# Mutations in a minibinder against an actinomycete glutathione S-transferase

The site on this glutathione S-transferase from Actinomycetota posed a mixed chemical problem. Aromatic rings and alanines, which offer nonpolar surface, lay among arginines, a lysine and glutamates, which need water or polar partners. An 86-residue helical minibinder had to accommodate both.

Target sequence: MTTSTPILHITERSLWEAARARGTYEMSTRGRTLQEEGFIHCSTRAQLPRTAAFYEGVDDLVVLVVDPSRLDAPVKYEAAKPGGEEFPHVYGPIPVDAVVDVETWD

Starting binder: HNSDEADREAERRLERLMRRLERIEREVERRRRRGKRLSRKNRRELLRIMRELIELFEKSPAKARYFHFKIMYFYEEINELIAKNQ

A model of the two together, with the target as the first chain:
Amino acid sequence: MTTSTPILHITERSLWEAARARGTYEMSTRGRTLQEEGFIHCSTRAQLPRTAAFYEGVDDLVVLVVDPSRLDAPVKYEAAKPGGEEFPHVYGPIPVDAVVDVETWD
Amino acid sequence: HNSDEADREAERRLERLMRRLERIEREVERRRRRGKRLSRKNRRELLRIMRELIELFEKSPAKARYFHFKIMYFYEEINELIAKNQ
């Protein structure tokens, strides 16, 4: 059985390029790290424009298209408040091989 | 110590911003029930809260679990609130 709808992560191109050289992606929102936050904040396709609004003023953004079936770490759908909208959070590094496409955010 | 006090201060700022947001949300809902769009005053205050949330995000260490996620979440909620009530 194939999994599964991809989850998306918006980031700076330079951060993705550094991850490609290292083999894993370990950043989260707007320069915060996985280590600082405990997870990598991701979005569904429908959520992406909302998340991108938080990146106003940040140049050269890309969207990592992540296949969750290729992740070693758990994915948890979490809200910031009870009853709130849930976002996918990856609780560990994303291997670069889990990134199946990279889109430009315009 | 000093970092604990800075964390508590950051959390108090977020709480104050959320209380301001709640007050505005109630007014926006009252206007929506009367068929009215977002007032100029409420729009200005919401934009101010958004700027303060960015400032908090950039300046605060990540000590409280979900603190930065809450900031981003409320920023996105305000942006949606403005878009839906124009």

All structures and outcomes here are a model's predictions, plausible but never checked by measurement. Each variant was compared with the template, the best design up to that point. Residues belong to the binder unless assigned to the target.

## R65Y, F69H, E76T and N79Y

F69, in helix 3, nestled among target F39, H41, E78, A79, A80, F87 and H89, while E76 lay against target R50 and T51. R65 and N79 only grazed target Y91 and A53, respectively. Should these mutations be adopted, the target is predicted to be held far more weakly. The model could not place the variant reliably. A polar histidine may have suited the F69 pocket poorly, but no mutation was isolated.

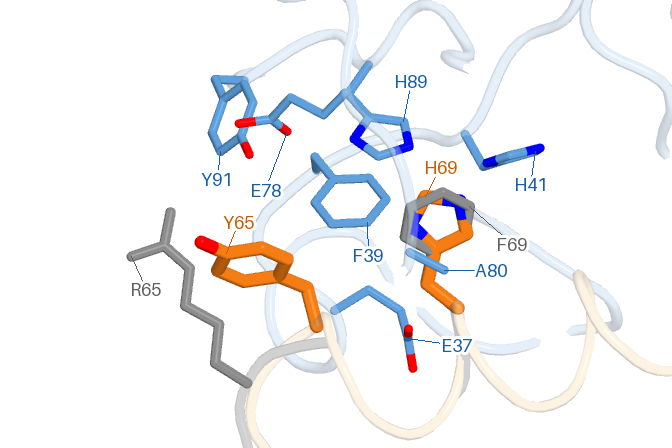
F69H and R65Y near target F39, H41 and Y91, with old side chains gray, new ones orange and target residues blue. Each close-up shows one of several predicted models, with close polar atoms joined by dashes; a bond that most other predictions lack is treated as absent in the text.

## F57A, R65V, Y73M and E76W

F57, in helix 2, contacted target T29, R30, R32 and F54. Y73, in helix 3, lay against target A80, K81, E85 and F87. R65 and E76 were also replaced. Per the model, this set probably lowered affinity greatly. No dependable complex emerged. Removing two aromatic rings was a plausible cause, although the bulky W76 could also have interfered.

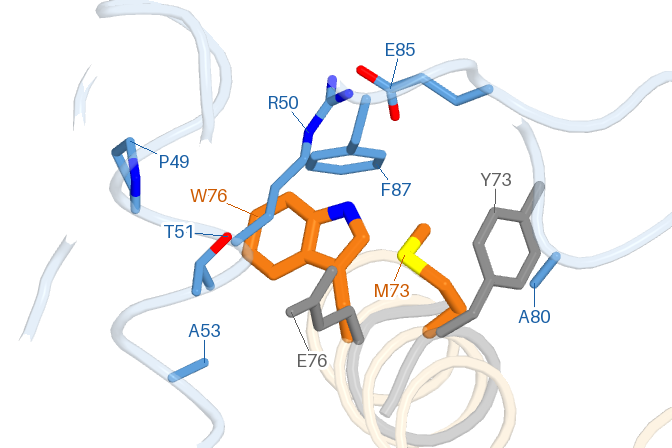
Y73M and E76W near target R50, T51, A80 and F87.

## H68W

H68, in helix 3, touched and hydrogen-bonded to target R32 and E37. Relative to the template, H68W was predicted to bind about the same, and it was not retained. Tryptophan rested against both residues and target E36, without the hydrogen bonds. I71 gained contact with target F54, while S60 lost a backbone hydrogen bond to target R32. Added surface apparently offset the lost polar interactions.

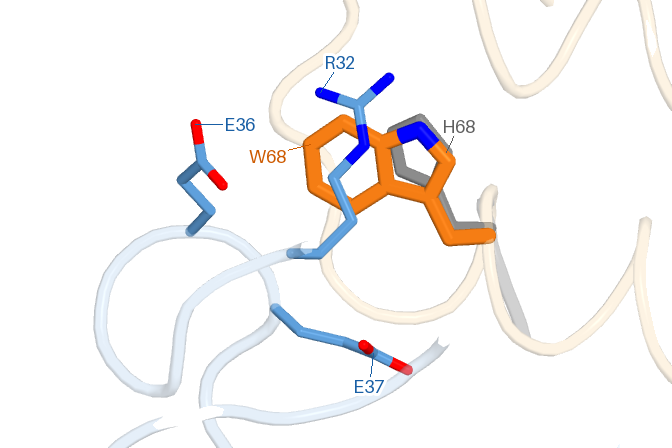
H68W beside target R32, E36 and E37.

## E58Q, R65A, Y75Q and E77N

E58 and E77 formed salt bridges with target R30 and K81, respectively. Y75 leaned on target F54, and R65 was peripheral. With these mutations, the target was expected to be held much more weakly. The binding geometry became uncertain, and the cost could not be divided among the charge changes and the loss of the Y75 ring.

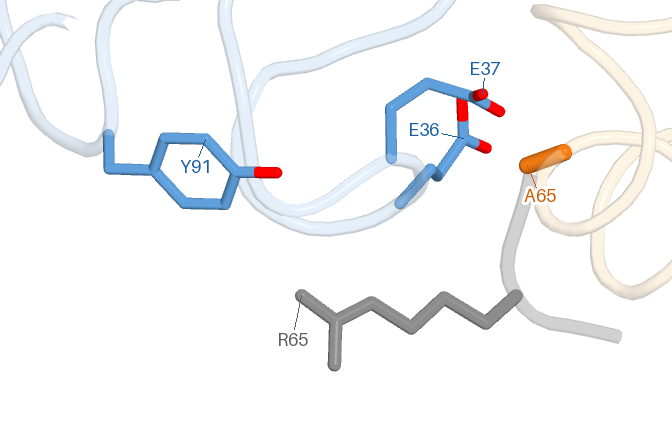
R65A near target E36, E37 and Y91, with the variant superimposed on the template's pose.

## I54V

I54, in helix 2, rested against target F54. Per the model, I54V probably left affinity about unchanged, and isoleucine was kept. Valine, one carbon smaller, only brushed target R30 and F54, suggesting that isoleucine's contact had contributed little.

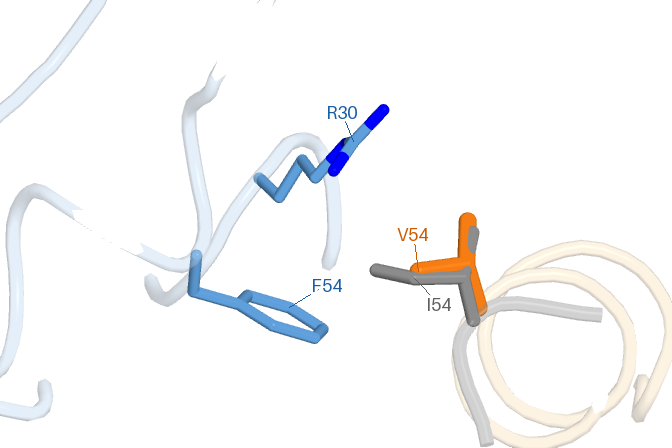
I54V beside target R30 and F54.

## E58R

E58, in helix 2, paired with target R30. Relative to the template, E58R was predicted to bind far worse. No trustworthy arrangement was found. The reversal would have placed a long cation near target R30 and R32, making repulsion a likely explanation.

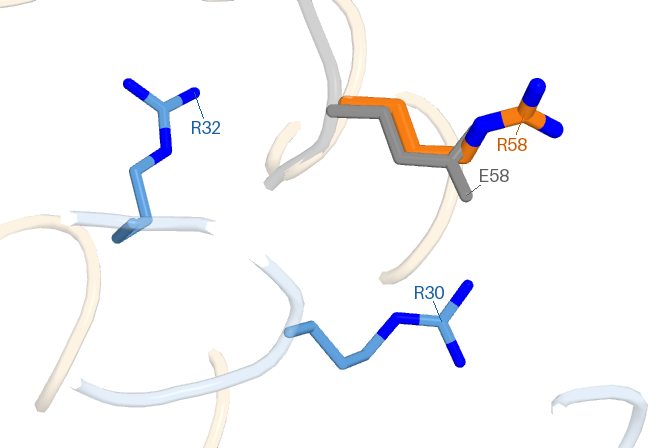
E58R near target R30 and R32, with the variant superimposed on the template's pose.

## P61L, Y66I, Y73F and N79R

The loop residue Y66 contacted target F39 and E78 and hydrogen-bonded to target E78 and Y91. Y73 hydrogen-bonded to the backbone of target E85. P61 had no consistent partner, and N79 skimmed target A53. Should this set be adopted, a far weaker hold on the target is predicted. The complex could not be modelled with confidence. Both tyrosine hydroxyls and the Y66 ring were gone, but their roles remained entangled with the other mutations.

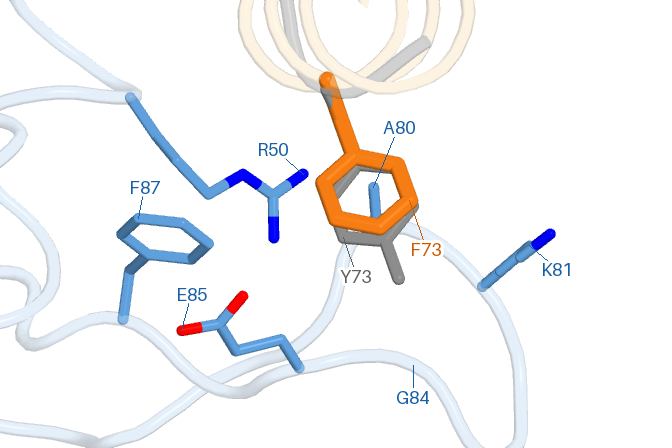
Y73F near target A80, K81, E85 and F87.

## Y73K

The Y73 ring lay across target A80, K81, E85 and F87. Per the model, Y73K probably reduced affinity sharply. The binder had no well-defined placement. Lysine presumably could not reproduce the ring's broad contact, and it would have brought positive charge close to target K81.

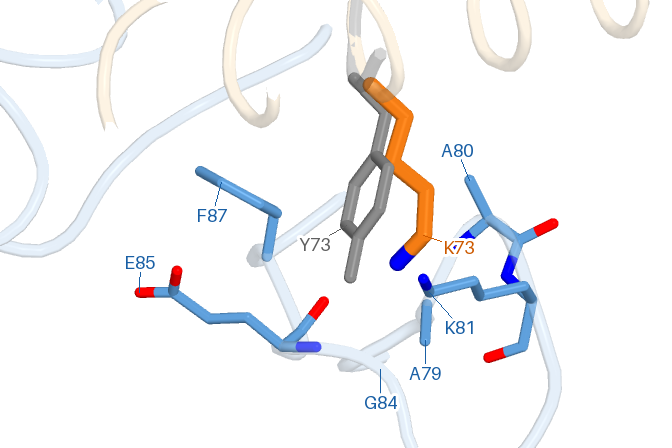
Y73K near target A80, K81, E85 and F87, with the variant superimposed on the template's pose.

## F69I

F69 filled the pocket lined by target F39, H41, F87, H89 and E78 to A80. Relative to the template, F69I was expected to bind much worse. Isoleucine reached only target F39 and H41. Although I71 gained target F54, M72, Y73 and E80 lost contact with target T29, F87 and R50, respectively. Hydrophobicity alone seemed insufficient: the pocket apparently needed a large, flat ring to seat helix 3.

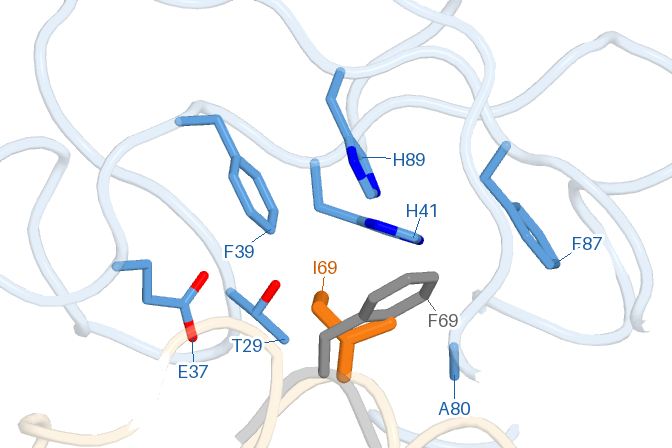
F69I among target F39, H41, A80, F87 and H89.

## F57A, A62S, Y75M and E80T

F57 and Y75 both touched target F54, with F57 also covering target T29, R30 and R32. E80 met target R50, and A62 grazed target E36. With these mutations, the predicted hold on the target was far weaker. No credible complex resulted. This second appearance of F57A pointed toward the missing ring without isolating its effect.

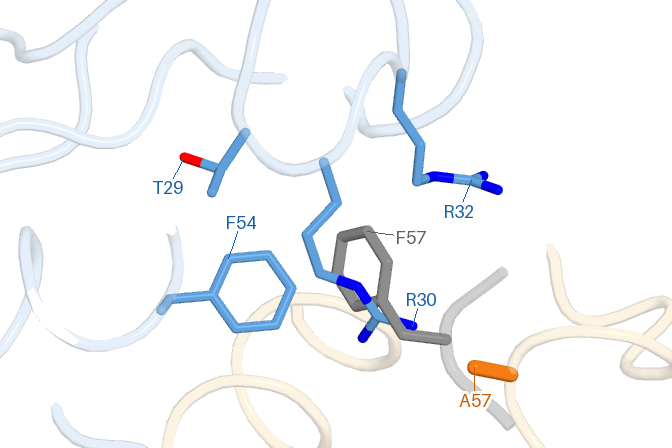
F57A near target T29, R30, R32 and F54.

## I54M

The branched side chain of I54 had target F54 as its partner. Per the model, I54M probably boosted affinity, and this variant became the template. Methionine lay against both target F54 and R30. M72 gained target T51, while H68 lost its hydrogen bond to target R32 and E80 lost contact with target R50. The longer, flexible chain likely reached surface that isoleucine and valine could not cover well.

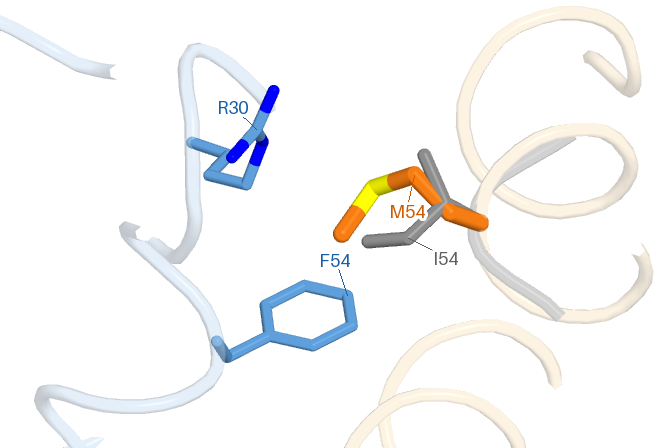
I54M beside target R30 and F54.

## S60P

S60, in the loop after helix 2, made a backbone hydrogen bond with target R32. Relative to the I54M template, S60P was predicted to bind worse. Proline only brushed that arginine, and H68 lost its hydrogen bond to target E37, although I71 gained target F54. Because H68W had lost the S60 bond without evident cost, proline's restriction of the loop may have mattered more than that bond.

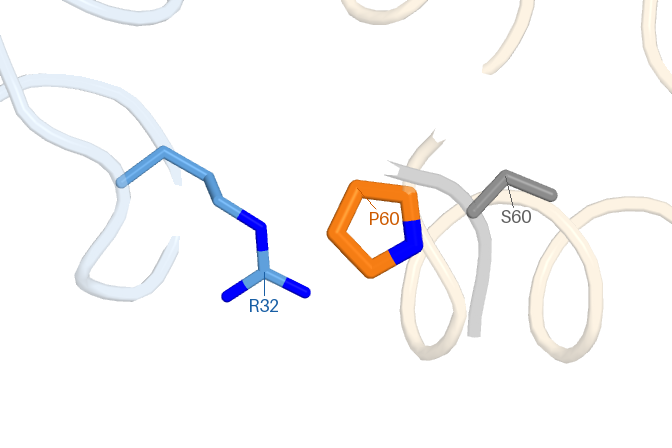
S60P beside target R32.

## F57Y, E58F, F69N and K70R

F57 and E58 engaged the target around R30, F69 occupied its pocket, and K70 skimmed target A80. Should these mutations be adopted, the target is expected to be held far more weakly. The model settled on no reliable geometry. Given the F69I result, a small, polar asparagine in the pocket was a likely contributor, though it was not tested alone.

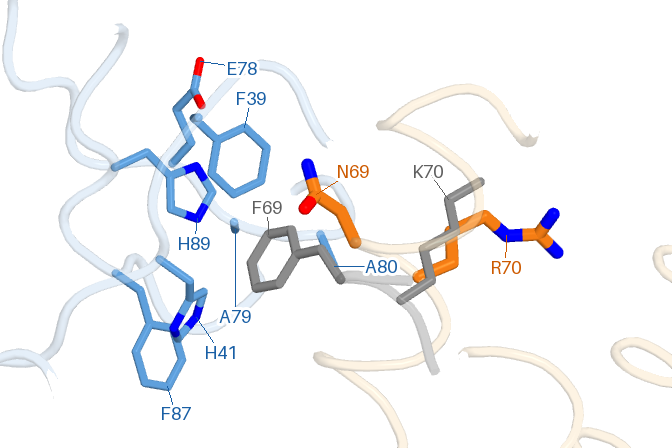
F69N and K70R near target F39, H41, A80 and F87.

## F57L

F57 spanned target T29, R30, R32 and F54. Per the model, F57L probably caused a large drop in affinity. Leucine retained only target R30 and F54. M54 and E58 lost their interactions with target R30, and S60 its bond to target R32. New backbone hydrogen bonds, from A64 to target R32 and F69 to target E37, did not compensate, nor did I71 meeting target F54. An aromatic face, able to lie against arginine, seemed important here.

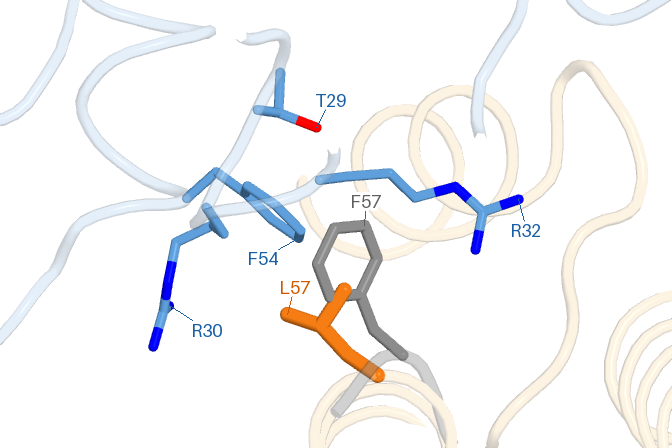
F57L among target T29, R30, R32 and F54.

## E58D, K70M, M72L and F74W

M72, in helix 3, contacted target T29, H41, T51 and F54. E58 paired with target R30, F74 touched target K81, and K70 grazed target A80. Relative to the template, this variant was expected to bind worse. Leucine kept only target H41 and F54. The other new residues preserved their predecessors' contacts, with D58 adding a backbone hydrogen bond to target R32. Y73 lost target F87, and E77 switched its salt bridge from target K81 to R50. E76 and E80 gained interactions with target T51 and R50, respectively. Reduced nonpolar contact may have outweighed the polar gains, but no single mutation could be blamed.

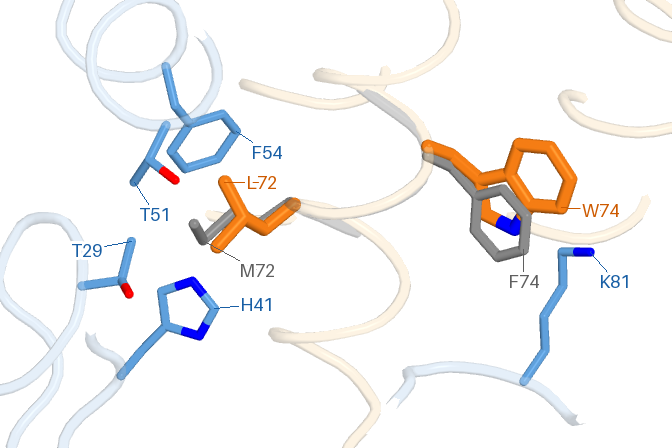
M72L and F74W near target T29, H41, T51, F54 and K81.

## R32E, F57Y, E58Q and P61H

The binder's own R32, in helix 1, had no consistent target contact. F57 covered target T29, R30, R32 and F54, E58 paired with target R30, and P61 grazed target R32. With these mutations, the target was predicted to be held more tightly, and the variant became the template.

Y57 lay against target R32 and F54 and hydrogen-bonded to the backbone of target T29. Q58 only brushed target R30, H61 remained marginal, and E32 stayed out of contact. H68 regained its hydrogen bond to target R32 but left target E37, and M72 lost target T51. Tyrosine's new bond may have helped, as may reduced positive charge on the binder, but neither was isolated. F57Y and E58Q had each appeared in much poorer variants, showing how accompanying mutations can mask a tolerated change.

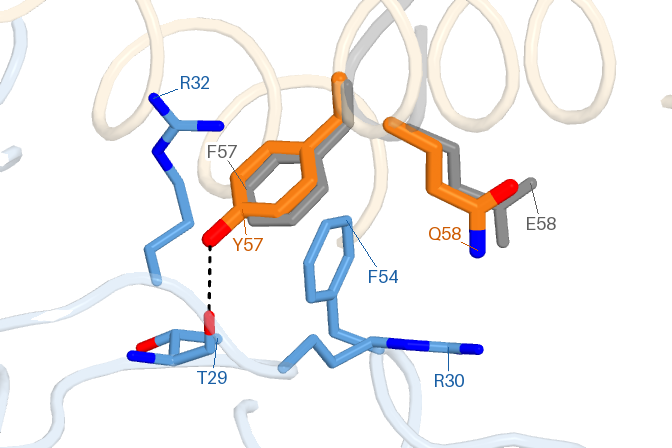
F57Y and E58Q beside target T29, R30, R32 and F54.

## The resulting design and the target's preferences

The best design carried R32E, I54M, F57Y, E58Q and P61H. It was predicted to bind far better than the starting binder, with a confidently modelled interface.

Final binder: HNSDEADREAERRLERLMRRLERIEREVERRERRGKRLSRKNRRELLRIMRELMELYQKSHAKARYFHFKIMYFYEEINELIAKNQ

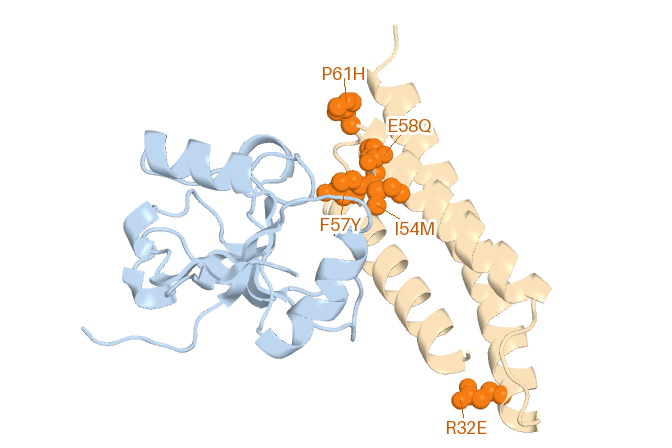
The whole final complex, with the target pale blue, the binder pale orange and side chains that differ from the start as orange spheres.

The predictions favored aromatic side chains at three binder positions: phenylalanine at 69 in the pocket around target F39, H41 and F87, tyrosine at 73 against target A80, K81 and F87, and tyrosine or phenylalanine at 57 between target R32 and F54. They also favored methionine at 54, reaching target R30 and F54. Y66, M72, Y75 and the acidic E76 and E80, which formed salt bridges with target R50 in the final complex, completed much of the interface but were never varied alone.

Position 68 accepted histidine or tryptophan, and the salt bridge at 58 appeared dispensable. The predictions argued against aliphatic replacements for the rings at 57 and 69, proline at 60, and positive charge at 58 or 73, beside the target's own basic residues.